Designing a minibinder for a SiaC family protein

The target is a SiaC family regulatory phosphoprotein domain-containing protein from Cytophagales, possibly a single domain of it.

Target sequence: MKSLLIESTPYTPKVWLDTKTNIFEISGESYSDDTVAFFEPIMEWLQEFLTKNTQPIEFNFCMNYLNTGTSKRFVMIISILEDYYKSSKVWTEVNWFVHTDDADIMTIGEDFQEYFETIPINIKFIRE

Starting binder, 83 residues: QAASSSSKSLLDRFKDFLKFYRDILLELFGLKVDDDEYDEEDDFYYDDELDKEVLKNFGVSQREILKLFLKSFKKYKKKQEKQ

Folding the sequences together gives this model.
């Protein structure tokens, strides 16, 4: 299956889902008013990929800002990954990257850790 | 879900606001809501404009909106597991 690359815009993040390494990344800023239209094809791609995948997945979120619509879509993406991890037993992990002193981004990651009981969600700090 | 957010009447958007944010409004008044057996979120598309109205008009933080979404999403996942 081909890798998925979506370049960033002023309102939407970069998306790099690399099937050669199984290291997936969503990074940057998300201000879009239409988060459904942006993330729906990404979630559809991911669901199709997971029907074929047998290798460990590392899913990285490196956000500088995200709106509420984006955070809800991230919940849906992580839920897809957790369901896959539980059913396939293929190692799947999420890394939530936080710039030092960004309490808002850190708190979102902690809320995800509290909600998702099975998939590993690792909070990792980025130094300037 | 049949309606698009761009074609909704003001009355329909107000009804969506009341349905989706009922729990947050009741918590602001110190009331607790019993678990509902049916939640129309499966039939209801939630868009970012409703979040902006709640953030702007009621002083609700983004984290509070996420926590309400997670609670609603947990109910949604329970319904899927029972099917």

The binder rests mainly on its third helix. There Leu66, Phe69, Leu70 and Phe73 cover a patch formed by the target's Ser71, Lys72, Val75, Ser79, Phe112 and Tyr115, while Arg63, Lys67 and Lys77 pair with the target's Asp111, Glu114 and Asp83. From the second helix, Asp51 reaches the target's Thr68 and Lys72.

Every structure and outcome here is a computer prediction, untested by experiment. Each round makes substitutions in the incumbent, the best binder so far.

Problem 1. What do glutamate in place of Asp51, lysine in place of Arg63, tyrosine in place of Leu70 and alanine in place of Lys74 do to binding?

Solution. They are predicted to impair it, and the incumbent stays. No reliable pose emerges. All four original residues touch the target, with Leu70 against its Val75 and Tyr115. Tyrosine may crowd that spot, but no substitution can be blamed individually.

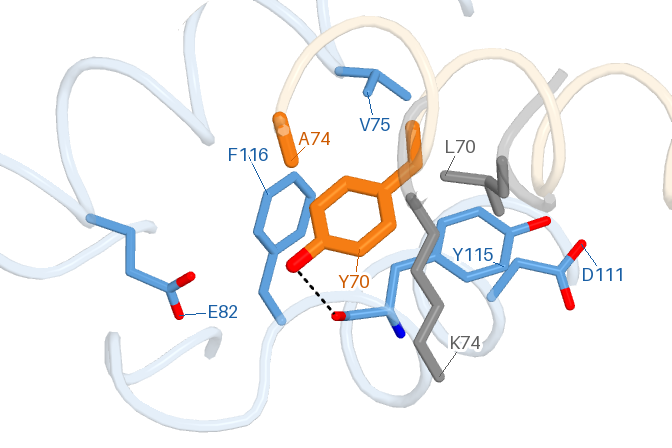
Tyrosine in place of Leu70 and alanine in place of Lys74 near the target's Val75 and Tyr115, with old side chains gray, new ones orange and target residues blue. Each close-up shows one of several predicted models, with close polar atoms joined by dashes; some don't hold up in repeat predictions, and the text doesn't count them.

Problem 2. Is binding gained or reduced with lysine in place of Ser6?

Solution. Neither, by prediction, so serine stays. This loop position makes no lasting target contact with either side chain.

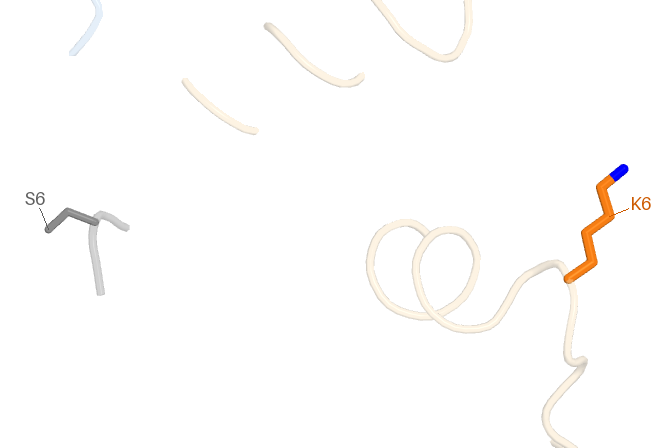
Lysine in place of Ser6, with the old binder overlaid on the new pose and no target residue in range.

Problem 3. How does a binder with lysine in place of Asp35 and tyrosine in place of Phe44 compare with the incumbent?

Solution. It probably outperforms it, and both substitutions carry forward. Neither loop position had a stable target contact, and now only Tyr44 grazes the target's Glu40. Elsewhere, the binder's Asp47 gains salt bridges to the target's Lys72 and Arg73, while Asp51 stops packing against Thr68. Better charge pairing may explain the gain, though neither substitution is tested alone.

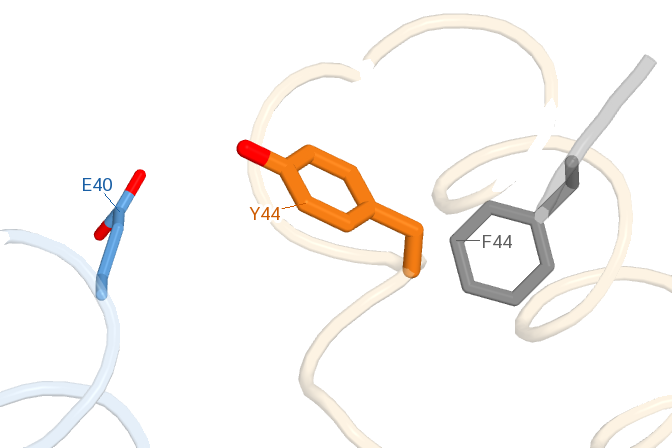
Tyrosine in place of Phe44 beside the target's Glu40, with the old binder overlaid on the new pose.

Problem 4. What does leucine in place of Phe69 mean for target engagement?

Solution. Probably much weaker engagement, so phenylalanine stays. Its ring lies against the target's Lys72 and Val75, and with leucine the complex cannot be placed confidently. Leucine is also hydrophobic, which suggests that the ring's size and flat shape matter.

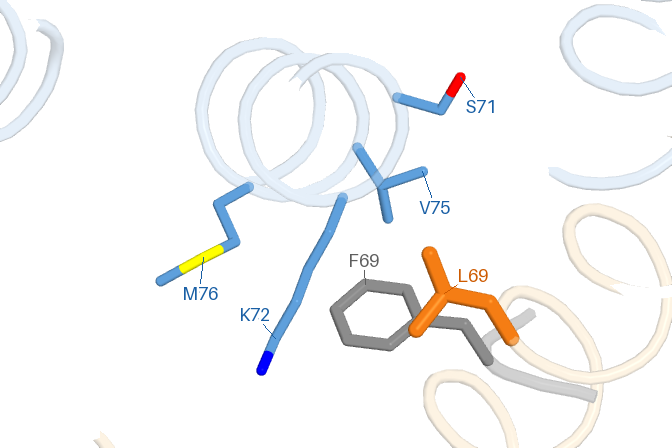
Leucine in place of Phe69 among the target's Ser71, Lys72, Val75 and Met76.

Problem 5. What does threonine in place of Ser9 do to binding?

Solution. It improves predicted binding and joins the incumbent. Neither residue holds a target contact from this loop in this round, so the contacts do not explain the gain.

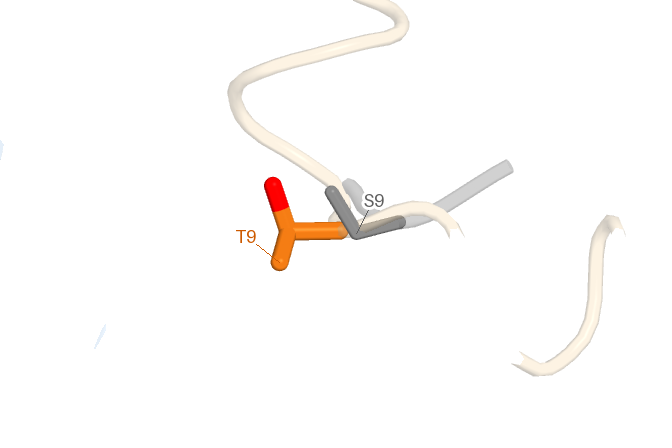
Threonine in place of Ser9, with the old binder overlaid on the new pose and no target residue nearby.

Problem 6. Is binding gained or reduced with tryptophan in place of Tyr21, tyrosine in place of Lys67, phenylalanine in place of Leu70 and lysine in place of Phe73?

Solution. Predicted binding is greatly reduced, and the set is dropped. No dependable pose remains. Tyr21 only brushes the target, but Lys67 pairs with its Asp111 and Glu114, and Leu70 and Phe73 cover its Val75 and Tyr115. Removing a paired charge, enlarging a packed residue and putting charge on a hydrophobic patch could each contribute.

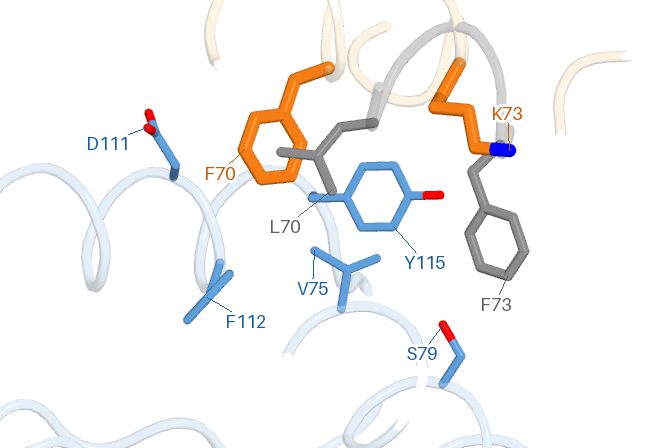
Phenylalanine in place of Leu70 and lysine in place of Phe73 near the target's Val75, Ser79 and Tyr115.

Problem 7. How does a binder with lysine in place of Glu49 and arginine in place of Lys67 measure up?

Solution. It probably matches the incumbent, which is retained. Position 49 stays off the target. Arg67 keeps the positive charge and the salt bridges to the target's Asp111 and Glu114, so either basic residue seems to serve. Elsewhere, the binder's Asp48 loses the target's Lys72, and Phe73 loses Tyr115, at no evident net cost.

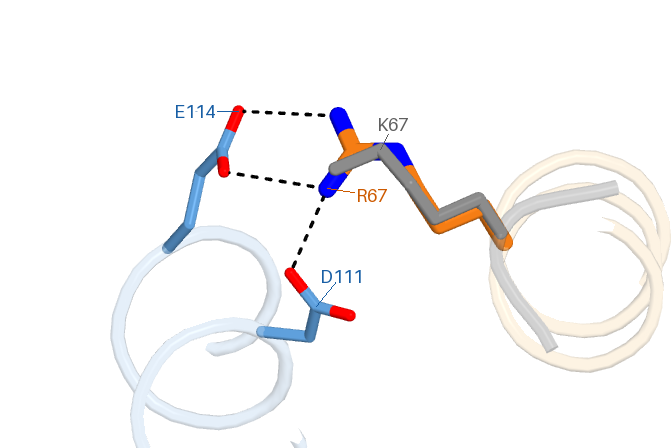
Arginine in place of Lys67 with the target's Asp111 and Glu114.

Problem 8. What follows for engagement from leucine in place of Phe14 and asparagine in place of Asp36?

Solution. Probably weaker engagement, and neither is kept. In the incumbent, the first helix sets Phe14 against the target's Met43, Met76 and Ile80. Here Leu14 loses that packing, and the binder's Asp48 loses its salt bridge to the target's Lys72. These losses may explain the result, but Asn36, though off the interface, could share responsibility.

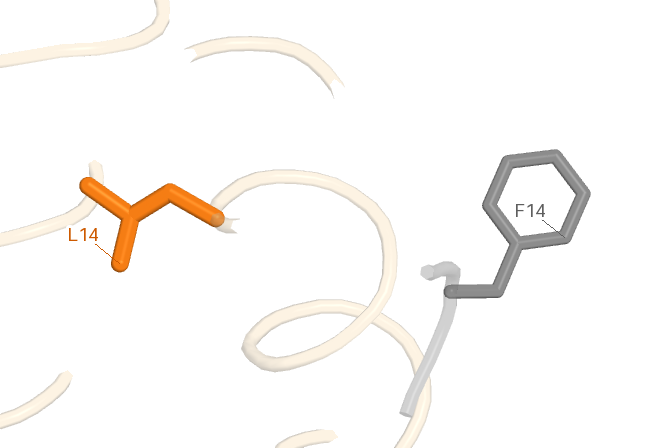
Leucine in place of Phe14, with the old binder overlaid on the new pose and no target residue close enough to draw.

Problem 9. What do proline in place of Lys52 and tyrosine in place of Phe69 do to binding?

Solution. They are expected to impair it severely, so the incumbent stands. No trustworthy pose is found. Proline removes a salt bridge to the target's Asp33 and may distort the second helix, while tyrosine brings a polar hydroxyl to the ring lying on the target's Lys72 and Val75. Either could be the cause.

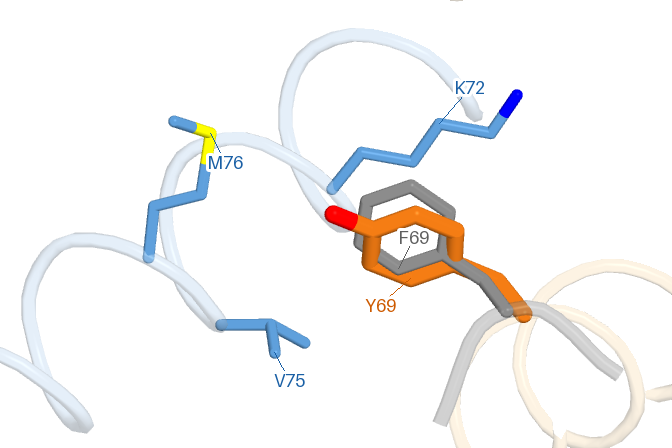
Tyrosine in place of Phe69 by the target's Lys72, Val75 and Met76.

Problem 10. Is binding gained or reduced with leucine in place of Lys79?

Solution. Neither; predicted binding is about the same, and lysine remains. Although on the third helix, this position has no persistent target contact, so leucine apparently finds nothing to cover.

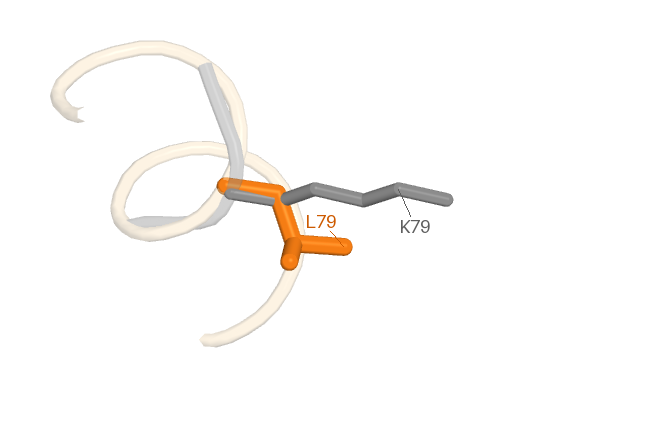
Leucine in place of Lys79, with no target residue in range.

Problem 11. How does a binder with lysine in place of Asp48 and glutamate in place of Lys77 compare?

Solution. It probably underperforms the incumbent and is set aside. Asp48 hydrogen-bonds to the target's Thr35 and pairs with Lys72 and Arg73, whereas Lys48 turns to the target's Asp33 backbone. Glu77 trades lysine's links to the target's Ser79 and Asp83 for a hydrogen bond to Tyr115. The new contacts seem poor compensation for the lost salt bridges.

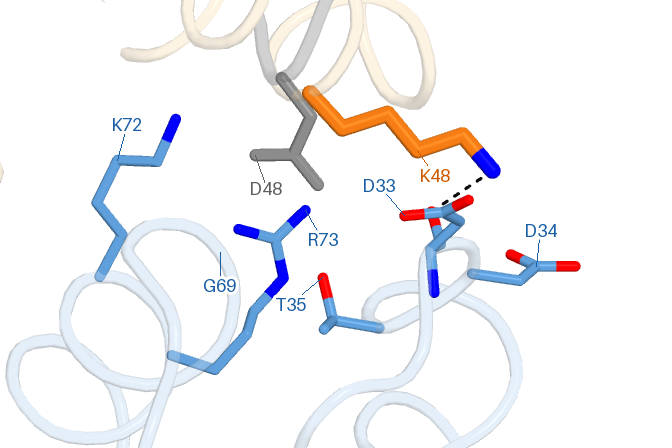
Lysine in place of Asp48 near the target's Asp33, Thr35, Lys72 and Arg73.

Problem 12. What does aspartate in place of Glu41 mean for engagement?

Solution. Probably far weaker engagement, so glutamate is kept. Neither loop residue holds on to the target, yet the pose shifts. The binder's Leu10 leaves the target's Gln47 and Ile80, Phe14 leaves Met43, and the binder's Glu49 approaches the like-charged target Asp33. The shorter side chain may act indirectly by reshaping the loop.

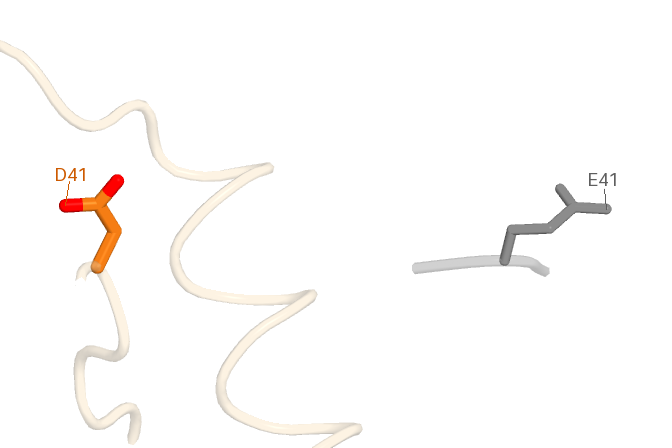
Aspartate in place of Glu41, with the old binder overlaid on the new pose and no target residue nearby.

Problem 13. What do methionine in place of Leu11, leucine in place of Phe14, glutamine in place of Arg63 and arginine in place of Lys67 do to binding?

Solution. They have no clear predicted effect and are not adopted. Met11 adds the target's Met43 to its contacts with Glu40 and Glu44, while Leu14 gives up Met43 but keeps Met76 and Ile80. Gln63 loses the salt bridge to the target's Asp111, and Arg67 pairs with Asp111 but no longer Glu114. Gains and losses may offset each other.

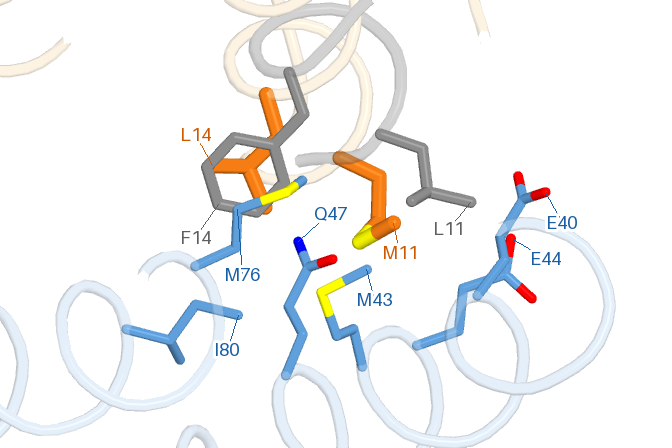
Methionine in place of Leu11 and leucine in place of Phe14 near the target's Met43, Met76 and Ile80.

Problem 14. Is binding gained or reduced with alanine in place of Leu10, leucine in place of Phe14, threonine in place of Leu50 and leucine in place of Phe73?

Solution. Gained, by prediction, and all four carry forward. Ala10 only skims the target's Gln47 and Ile80, where leucine packed, but Leu14 lies against Met76, Ser79 and Ile80. The binder's Thr9 now meets the target's Gln47, and Leu11 gains packing on Met43 and a backbone hydrogen bond to Gln47. Leu73 retains only the target's Tyr115, and position 50 stays clear. Smaller side chains may let the first helix seat better, although the mixed results with Leu14 suggest that its effect depends on the accompanying substitutions.

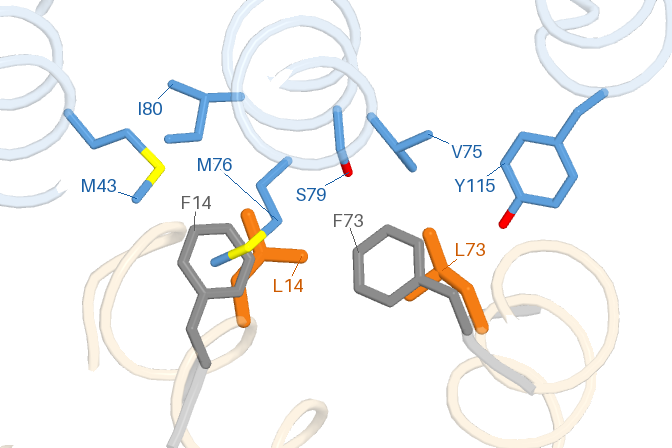
Leucine in place of both Phe14 and Phe73 near the target's Met76, Ser79, Ile80 and Tyr115.

Problem 15. How does a binder with aspartate in place of Glu41 and arginine in place of Lys67 fare?

Solution. It probably falls far short of the incumbent and is discarded. Arg67 preserves the salt bridges to the target's Asp111 and Glu114, and Asp41 stays off the interface. However, the binder's Leu11, Tyr21 and Asp47 lose links to the target's Gln47, Lys72 and Arg73, respectively. Asp41 is the likelier cause, given its effect alone in round 12.

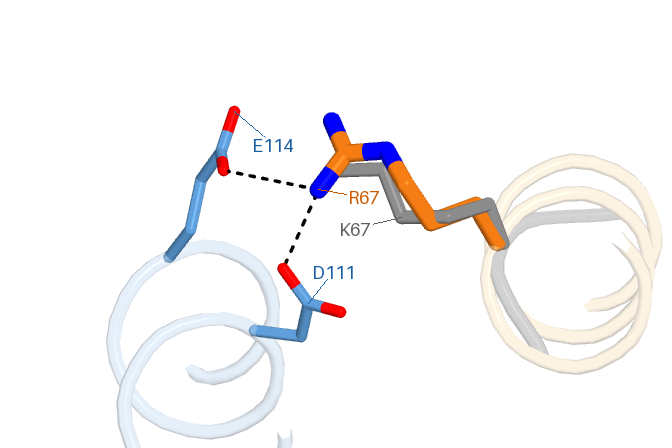
Arginine in place of Lys67 facing the target's Asp111 and Glu114.

Problem 16. What does aspartate in place of Glu37 mean for engagement?

Solution. Probably no change, and the incumbent stays. Neither residue engages the target, and this loop position appears to tolerate shortening.

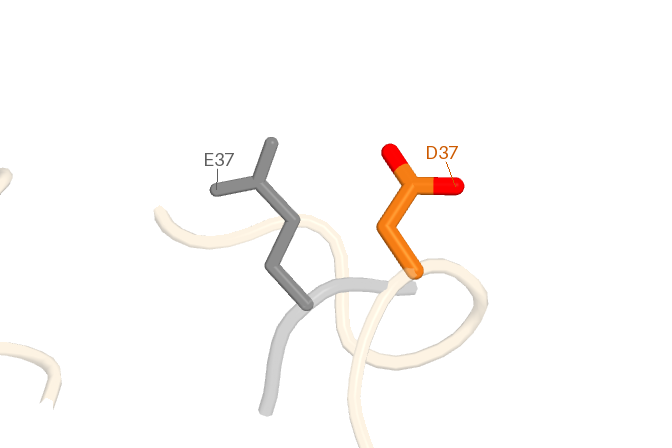
Aspartate in place of Glu37, with no target residue close enough to draw.

The best design comes from round 14, with a confidently modelled interface and far better predicted binding than the start. It carries the substitutions Thr9, Ala10, Leu14, Lys35, Tyr44, Thr50 and Leu73.

Final sequence: QAASSSSKTALDRLKDFLKFYRDILLELFGLKVDKDEYDEEDDYYYDDETDKEVLKNFGVSQREILKLFLKSLKKYKKKQEKQ

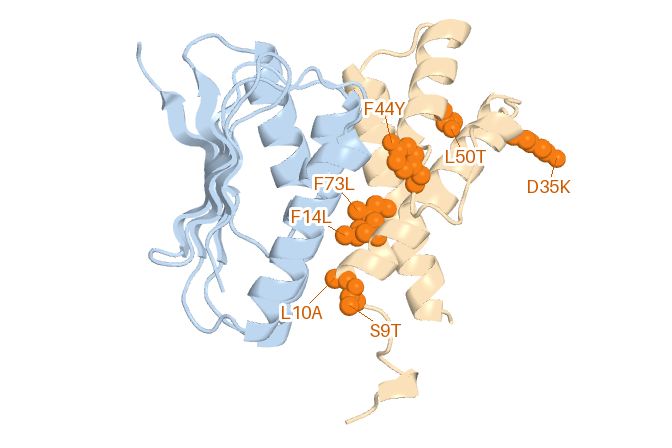
The final complex, with the target pale blue, the binder pale orange and side chains that differ from the start as orange spheres.

The predictions favor hydrophobic side chains from two binder helices. Leu66, Phe69, Leu70 and Leu73 cover the target's surface around Val75, Phe112 and Tyr115, while Leu11, Leu14 and Leu18 cover Met43, Met76 and Ile80. Around these, they favor complementary charges: acidic binder residues at 47, 48 and 51 for the target's Lys72 and Arg73, and basic ones at 63 and 67 for Asp111 and Glu114, with Lys77 retained near Ser79.

The clearest things to avoid are leucine at binder position 69 and aspartate at 41, even though 41 lies off the interface. Aromatic residues at 70, lysine at 73, proline at 52 and charge reversals at 48 and 77 also look unfavorable, but were tried only in combinations.